# Substitutions in a nanobody against a putative pterin-4-alpha-carbinolamine dehydratase

The target is a putative pterin-4-alpha-carbinolamine dehydratase from Microlunatus.

Target sequence: MTRLTAAEIATGLEDLPNWTLSDDQTSISTSFELADFVAALDLVNQIGHEAEQRNHHPDIDIRWNTVTLVLSTHSAGGLTHKDLELARQINELMGLEEE

Starting nanobody, numbered sequentially along the chain: QVQLQESGGGLVQAGGSLRLSCATSTHISRLFLMAWFRQAPGKEREFVAVLRNSGGITDYANSVKNRFTISRDNAKNTVYLQMNSLKPEDTAVYYCAAGNPLYGAREIEGYRNWGQGTQVTVSS

Here is the predicted structure of the unmutated complex.
């Protein structure tokens, strides 16, 4: 598992405008504000299925109707393609992709 | 990216029944909300029925409650709207839509994938 360079991260984030790079460039995060608590749990369950299939899992924080996700590859000490790929899939799930 | 296609519309006499189908390009268990909306001539598109895939919970507009039933067949990737006791005021183009959970299930703003619509005409 190869840690991404800063240039690779910048390129990969071009299609992920709702994801924020951490100051030390080791993680990306996003938050979704859902309609209610049940909707938040629905999102988490769908993300859980995606994460398990990929054997790559975000940190997930649920506060009432707000879900915050953090992606990083701990074994690489930063970001890898797995983080970017899962972020893209989460955006697709939420209908945020343009293409 | 979900493709939706409605079918089953047509002309029916008041008091009659009709079943609409909505075929999806993806497994419907991977969608959050599946809904039917309708638009009568000169009116805005309005909510009819919704099915939450998690738990299979349904909700209906008051004007159609106890007359319409939304359901799904996961094996066929299809959502249905069974419409009974039809009235002339049910005349509209009916749209199938797939939504995300960012808005309330009745709110049109949460639905970003739409079918082309199917015409239902109820004669008196």
């Amino acid at each position: 598992m190869t840690r991404l360079t800063a240039a690779e991260i910048a390129t990969g984030l071009e299609d992920l405008p709702n994801w924020t790079l951490s100051d030390d460039q080791t993680s990306i995060s996003t938050s979704f504000e859902l309609a209610d608590f049940v909707a938040a749990l629905d999102l988490v369950n769908q993300i859980g299925h995606e994460a398990e299939q990929r054997n790559h899992h975000p940190d997930i924080d649920i506060r009432w109707n707000t879900v915050t996700l953090v992606l990083s590859t701990h074994s690489a000490g930063g970001l890898t393609h797995k983080d970017l790929e899962l972020a893209r899939q989460i955006n697709e799930l939420m209908g945020l992709e343009e293409e | 990216q979900v493709q939706l296609q409605e079918s089953g519309g047509g002309l029916v006499q008041a008091g009659g029944s009709l079943r609409l189908s909505c075929a999806t390009s993806t497994h419907i268990s991977r969608l959050f909300l599946m809904a039917w909306f309708r638009q009568a001539p000169g009116k805005e598109r309005e909510f009819v029925a919704v099915l939450r895939n998690s738990g299979g919970i349904t909700d209906y507009a008051n004007s159609v409650k106890n007359r319409f039933t939304i359901s799904r067949d996961n094996a066929k990737n299809t959502v249905y709207l069974q419409m009974n006791s039809l009235k002339p005021e049910d005349t509209a183009v009916y749209y199938c839509a797939a939504g995300n959970p960012l808005y309330g299930a009745r709110e049109i703003e949460g639905y970003r994938n739409w079918g082309q619509g199917t015409q239902v005409t109820v004669s008196s």

All structures and outcomes here are computed predictions, and none has been confirmed by experiment.

## Trial 1: R52K

The binder's Arg52, in CDR2, forms a salt bridge with Asp42 on a target helix. R52K is expected to weaken the complex relative to the starting design. The variant cannot be placed reliably on the target. Lysine keeps the charge, so arginine's longer reach or its forked guanidinium group probably matters.

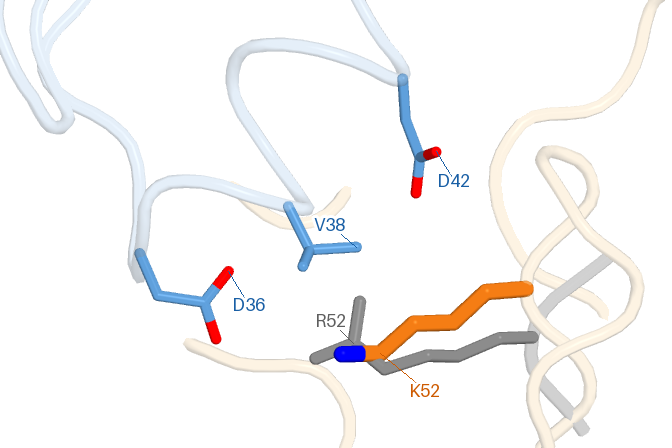
R52K near target Asp36, Val38 and Asp42, with the old side chain gray, the new one orange and target residues blue. Here and below, any dashes link polar atoms that lie close in one sampled model; the text counts only contacts that most of the models share.

## Trial 2: P101F

The binder's Pro101, in CDR3, rests against target Leu34, Ala39 and Met94 and makes a backbone-to-backbone hydrogen bond with Ala35. Following P101F, the complex shows impaired predicted binding. No dependable pose emerges, perhaps because an aromatic ring is too bulky for this hydrophobic site.

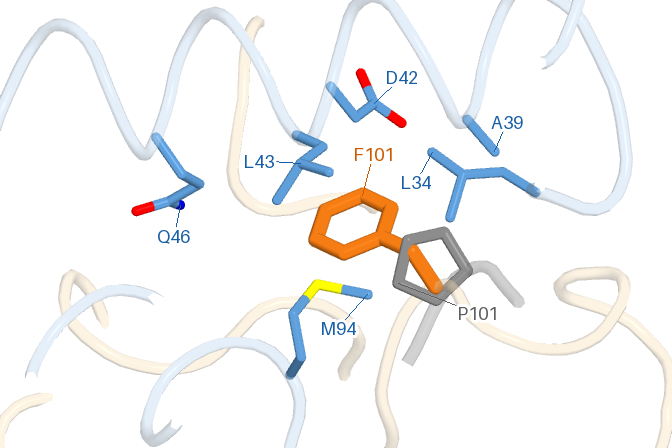
P101F near target Leu34, Ala39, Leu43 and Met94.

## Trial 3: S29H, R30A, R52E and L102M

In the binder's CDR1, Ser29 has a backbone hydrogen bond with target Gln46, and Arg30 grazes Gln46 and Leu93. Arg52 pairs with target Asp42, and Leu102 in CDR3 lies against target Met94. There is reason to expect that these substitutions make binding weaker. The pose becomes uncertain. Glutamate could repel Asp42, although no single change can be blamed.

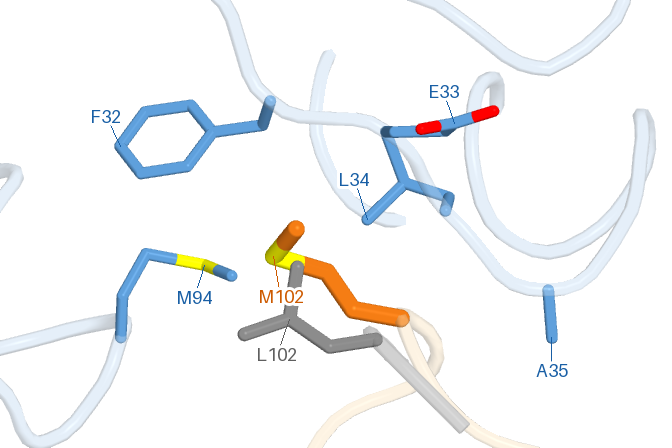
L102M, laid onto the earlier design's pose, near target Phe32, Leu34 and Met94.

## Trial 4: G55S

The binder's Gly55, in CDR2, has no persistent contact with the target. When G55S is introduced, the modelled complex is much tighter, and this becomes the best design so far. Ser55 makes no persistent contact either, so direct interactions do not explain the gain. Serine is less flexible than glycine and may steady the loop carrying Arg52.

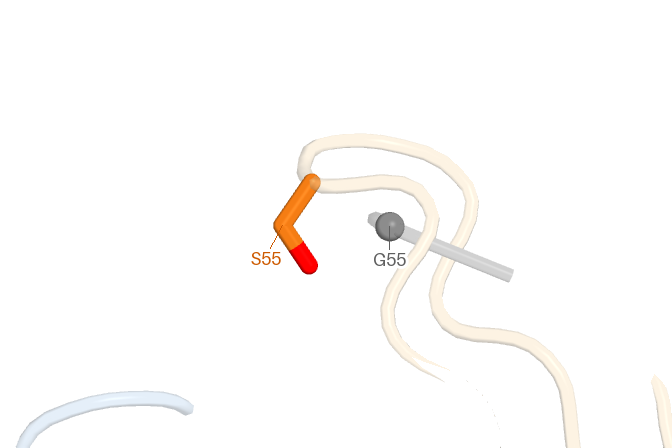
G55S, with no target residue close enough to be drawn.

## Trial 5: R52T

In the best design so far, Arg52 lies against target Val38 as well as pairing with Asp42. R52T is expected to weaken the complex greatly. No reliable pose is found. Short and uncharged, threonine probably replaces neither interaction.

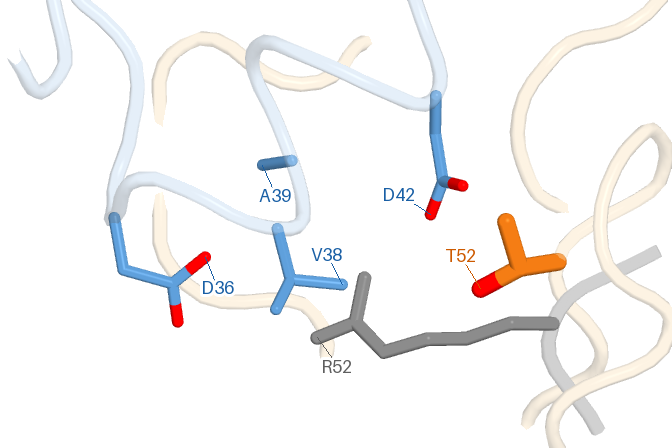
R52T near target Asp36, Val38, Ala39 and Asp42.

## Trial 6: N100T

The binder's Asn100, in CDR3, only brushes target Met94. Following N100T, predicted binding is essentially unchanged, and Asn100 stays. Threonine has no lasting target contact, suggesting that the original touch contributes little.

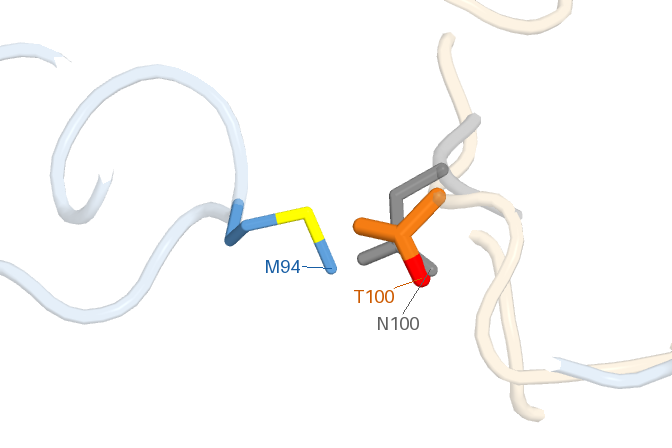
N100T near target Met94.

## Trial 7: R52M

This substitution returns to the binder's Arg52 and its contacts with target Val38 and Asp42. There is reason to expect that R52M makes binding much weaker. The variant has no well-defined placement. Methionine is long but cannot form a salt bridge. Together with the lysine result, this suggests that neither length nor charge is enough alone.

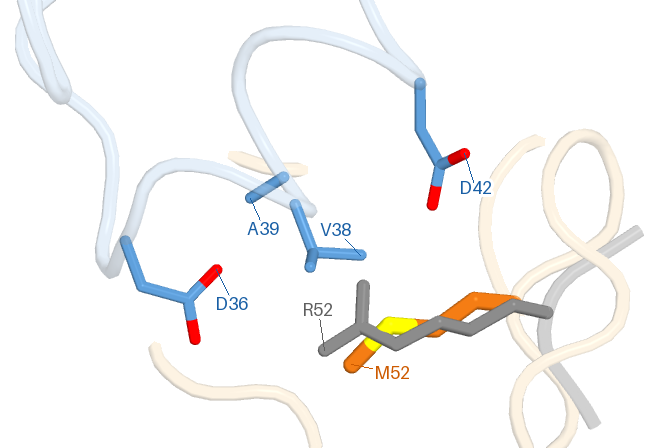
R52M near target Asp36, Val38, Ala39 and Asp42.

## Trial 8: R30W, P101Y, L102Y and R112S

The binder's Arg30 now forms a salt bridge with target Glu50. Pro101 and Leu102 cover the target patch around Met94, and Arg112 in CDR3 hydrogen-bonds to the backbone of target Gly95. When these substitutions are introduced, the predicted complex is far weaker, with no trustworthy pose. Tyr101 may crowd its site, as suspected for phenylalanine, but the effects cannot be separated.

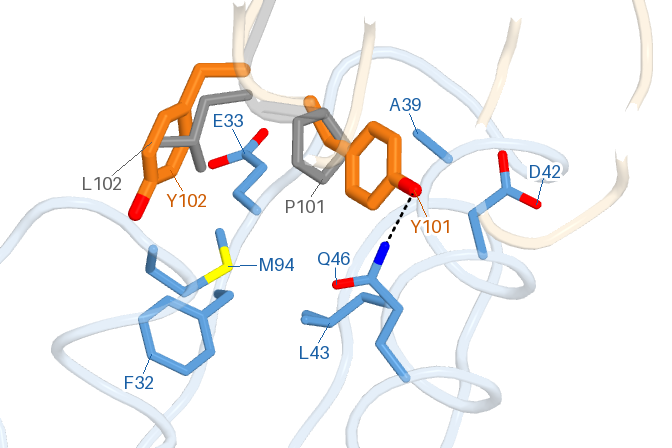
P101Y and L102Y near target Phe32, Ala39, Leu43 and Met94.

## Trial 9: L102F

The binder's Leu102 leans on target Met94. L102F is expected to strengthen the complex, and it joins G55S in the best design so far. Phe102 keeps Met94 and also reaches the target's Phe32, on a strand, and Leu34, in a loop. Covering more hydrophobic surface apparently outweighs the accompanying loss of the hydrogen bond from binder Arg112 to target Gly95.

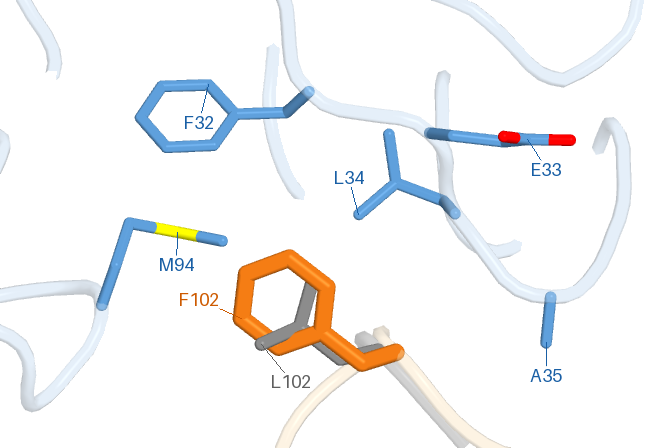
L102F near target Phe32, Leu34 and Met94.

## Trial 10: L33G

The binder's Leu33, in CDR1, makes no sustained target contact. Following L33G, predicted binding is severely impaired, and the pose is unresolved. Lost side-chain contacts with the target cannot account for this. Leucine may instead support the binding loops from within the nanobody.

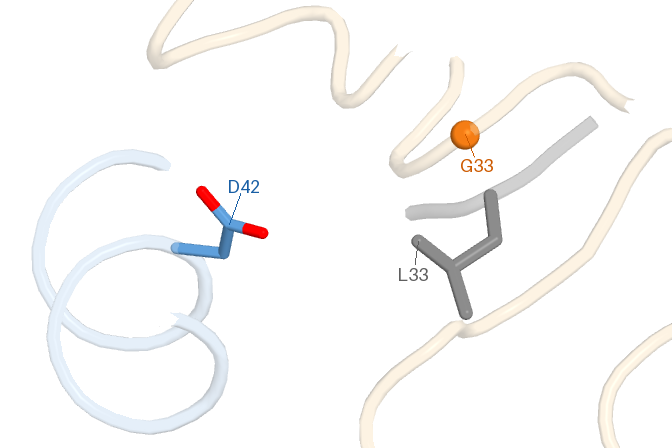
L33G near target Asp42.

## Trial 11: N53T

The binder's Asn53, in CDR2, has no consistent target contact. There is reason to expect that N53T makes binding neither appreciably stronger nor weaker, and it is not adopted here. Thr53 grazes target Gln46, while binder Pro101 loses contact with target Ala39. These shifts appear to be minor or to cancel.

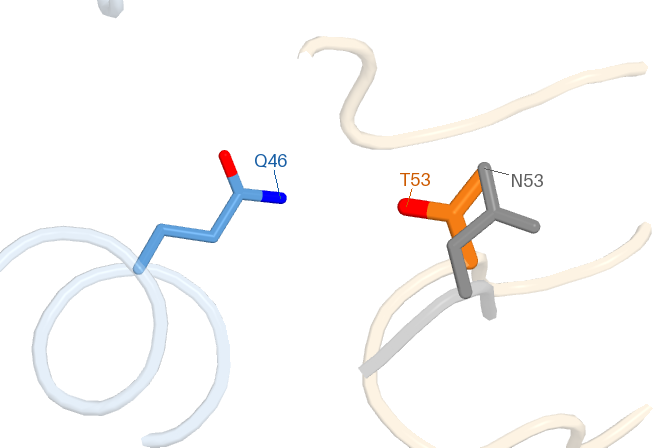
N53T near target Gln46.

## Trial 12: L33E

Here an acidic residue replaces the binder's Leu33, which does not steadily touch the target. When L33E is introduced, the modelled complex is much weaker. Glu33 makes no steady contact itself, but binder Arg52 switches its salt bridge from target Asp42 to Asp36. Binder Ser29 loses its hydrogen bond to target Gln46, and binder Ile57 meets target Val38. A negative charge near Asp42 may push the interface into this less favorable arrangement.

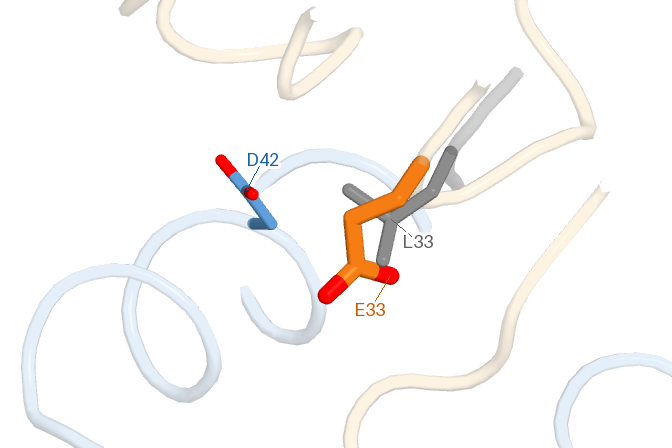
L33E near target Asp42.

## Trial 13: L33F

The binder's Leu33, still without a regular target partner, is exchanged for a larger hydrophobic residue. L33F is expected to weaken the complex. Phe33 lightly touches target Asp42, and binder Pro101 loses target Met94. With glycine and glutamate faring worse still, the position seems to need a nonpolar side chain of about leucine's size.

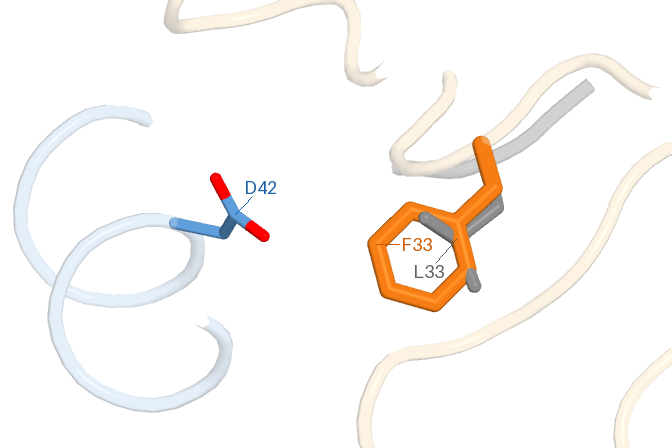
L33F near target Asp42.

## Trial 14: R30N, L31G, P101V and F102G

The binder's Arg30 pairs with target Glu50, and the backbone of its Leu31 hydrogen-bonds to target Gln46. Pro101 and Phe102 both contact target Leu34 and Met94. Following these substitutions, predicted binding is greatly impaired, with no credible pose. Removing the Phe102 ring and loosening two loops with glycine are plausible causes, so valine at 101 cannot be judged separately.

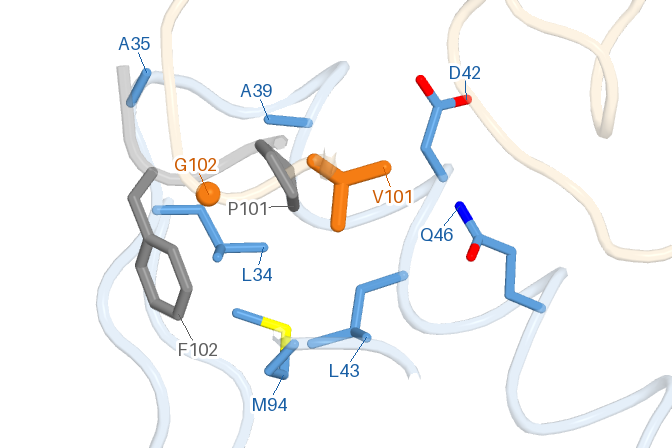
P101V and F102G near target Leu34, Ala39, Leu43 and Met94.

## Trial 15: N53T, P101I, G104P and R112K

The binder's Asn53 and Arg112 have no stable target contacts at this stage. Gly104, in CDR3, brushes target Ala35, while Pro101 sits against target Leu34, Ala39 and Met94. There is reason to expect that these substitutions make binding stronger, and all four enter the best design so far.

Ile101 keeps Leu34, Ala39 and the backbone hydrogen bond to Ala35, and trades Met94 for Leu43. Thr53 grazes target Gln46, Pro104 brushes Ala35, and Lys112 has no steady partner. Isoleucine may fit the target helix better, and proline at 104 may stiffen CDR3. Only N53T has been tried alone, with little effect, so the gain belongs to the combination.

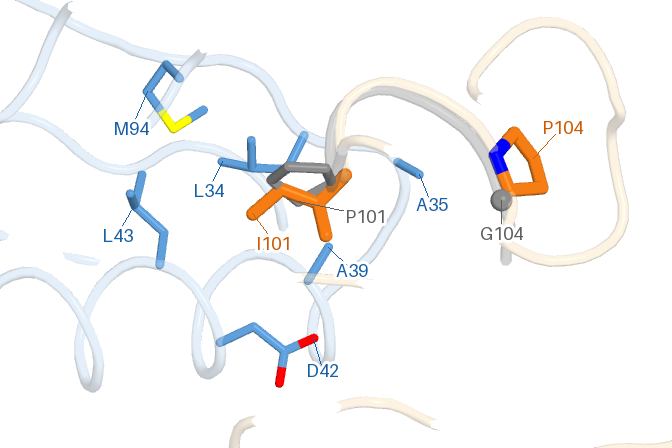
P101I and G104P near target Leu34, Ala35, Ala39 and Leu43.

## Trial 16: F32I

The binder's Phe32, in CDR1, lies across target Asp42, Leu43, Gln46, Leu93 and Met94. When F32I is introduced, the predicted complex is far weaker. Ile32 retains only Asp42 and Gln46, and binder Ser54 no longer rests on Asp42. The smaller side chain apparently cannot span the hydrophobic surface between the two target helices.

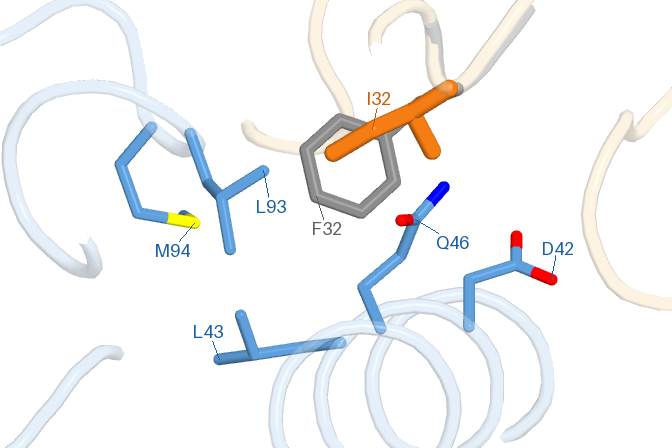
F32I near target Asp42, Leu43, Gln46, Leu93 and Met94.

## Trial 17: F102L

The binder's Phe102 contacts target Phe32, Leu34 and Met94, and F102L restores the starting residue. This is expected to weaken the complex greatly. Leu102 reaches only Met94. Binder Arg30 regains a salt bridge with target Glu50 and binder Ile101 meets target Asp42, but these evidently do not compensate. The reversal supports the value of the ring suggested by trial 9.

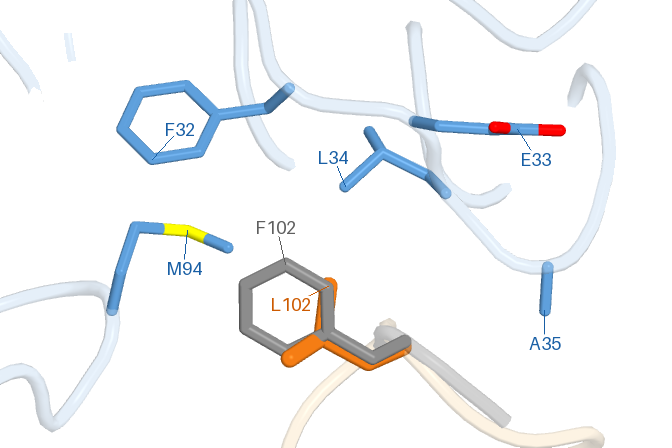
F102L near target Phe32, Leu34 and Met94.

## Trial 18: F32M, R52K, S54I and F102V

The binder's Phe32 and Phe102 cover hydrophobic target surface around Met94. Arg52 pairs with target Asp42, while Ser54 in CDR2 rests on Asp42 and hydrogen-bonds to target Asn45. Following these substitutions, predicted binding is severely impaired, and no pose can be trusted. Losing both rings, the guanidinium and the hydroxyl probably removes several anchors at once, though their shares are unknown.

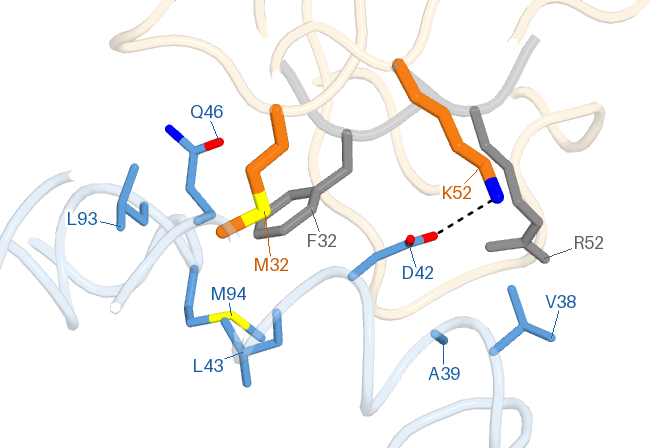
F32M and R52K near target Val38, Asp42, Leu43, Leu93 and Met94.

## The final design

The best design overall comes from trial 15 and carries N53T, G55S, P101I, L102F, G104P and R112K. It is predicted to bind far better than the starting nanobody, with a confidently modelled interface.

Final sequence: QVQLQESGGGLVQAGGSLRLSCATSTHISRLFLMAWFRQAPGKEREFVAVLRTSSGITDYANSVKNRFTISRDNAKNTVYLQMNSLKPEDTAVYYCAAGNIFYPAREIEGYKNWGQGTQVTVSS

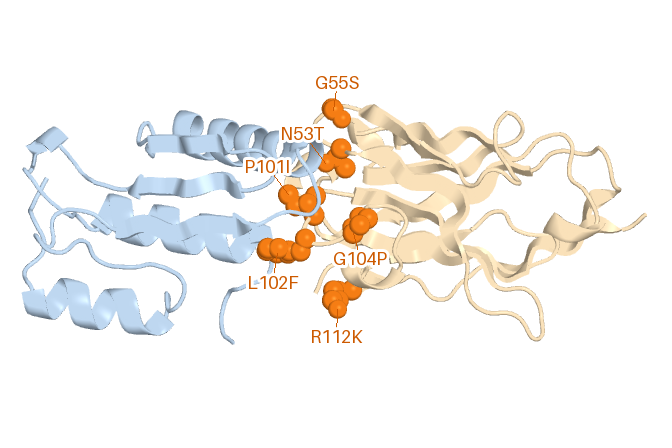
The final complex, with the target pale blue, the binder pale orange and the side chains that differ from the start as orange spheres.

## What this target wants from a binder

The predictions favor aromatic rings at binder positions 32 and 102. The first covers target Leu43, Leu93 and Met94, and the second covers target Phe32, Leu34 and Met94. Position 101 appears to suit a moderately sized nonpolar residue, such as isoleucine or proline, with its backbone hydrogen-bonded to target Ala35.

On the polar side, they favor arginine at binder position 52, lying against target Val38 and pairing with Asp42. In the final model, binder Ser54 adds a hydrogen bond to target Asn45, and the backbones of binder Ser29 and Leu31 hold target Gln46. Binder Leu33 and Ser55 are also favored, possibly because they support the loops.

The predictions argue against replacing binder Arg52, even with lysine, against smaller aliphatic side chains at 32 or 102, and against an aromatic ring at 101. They also disfavor removing, enlarging or adding negative charge to the side chain at binder position 33.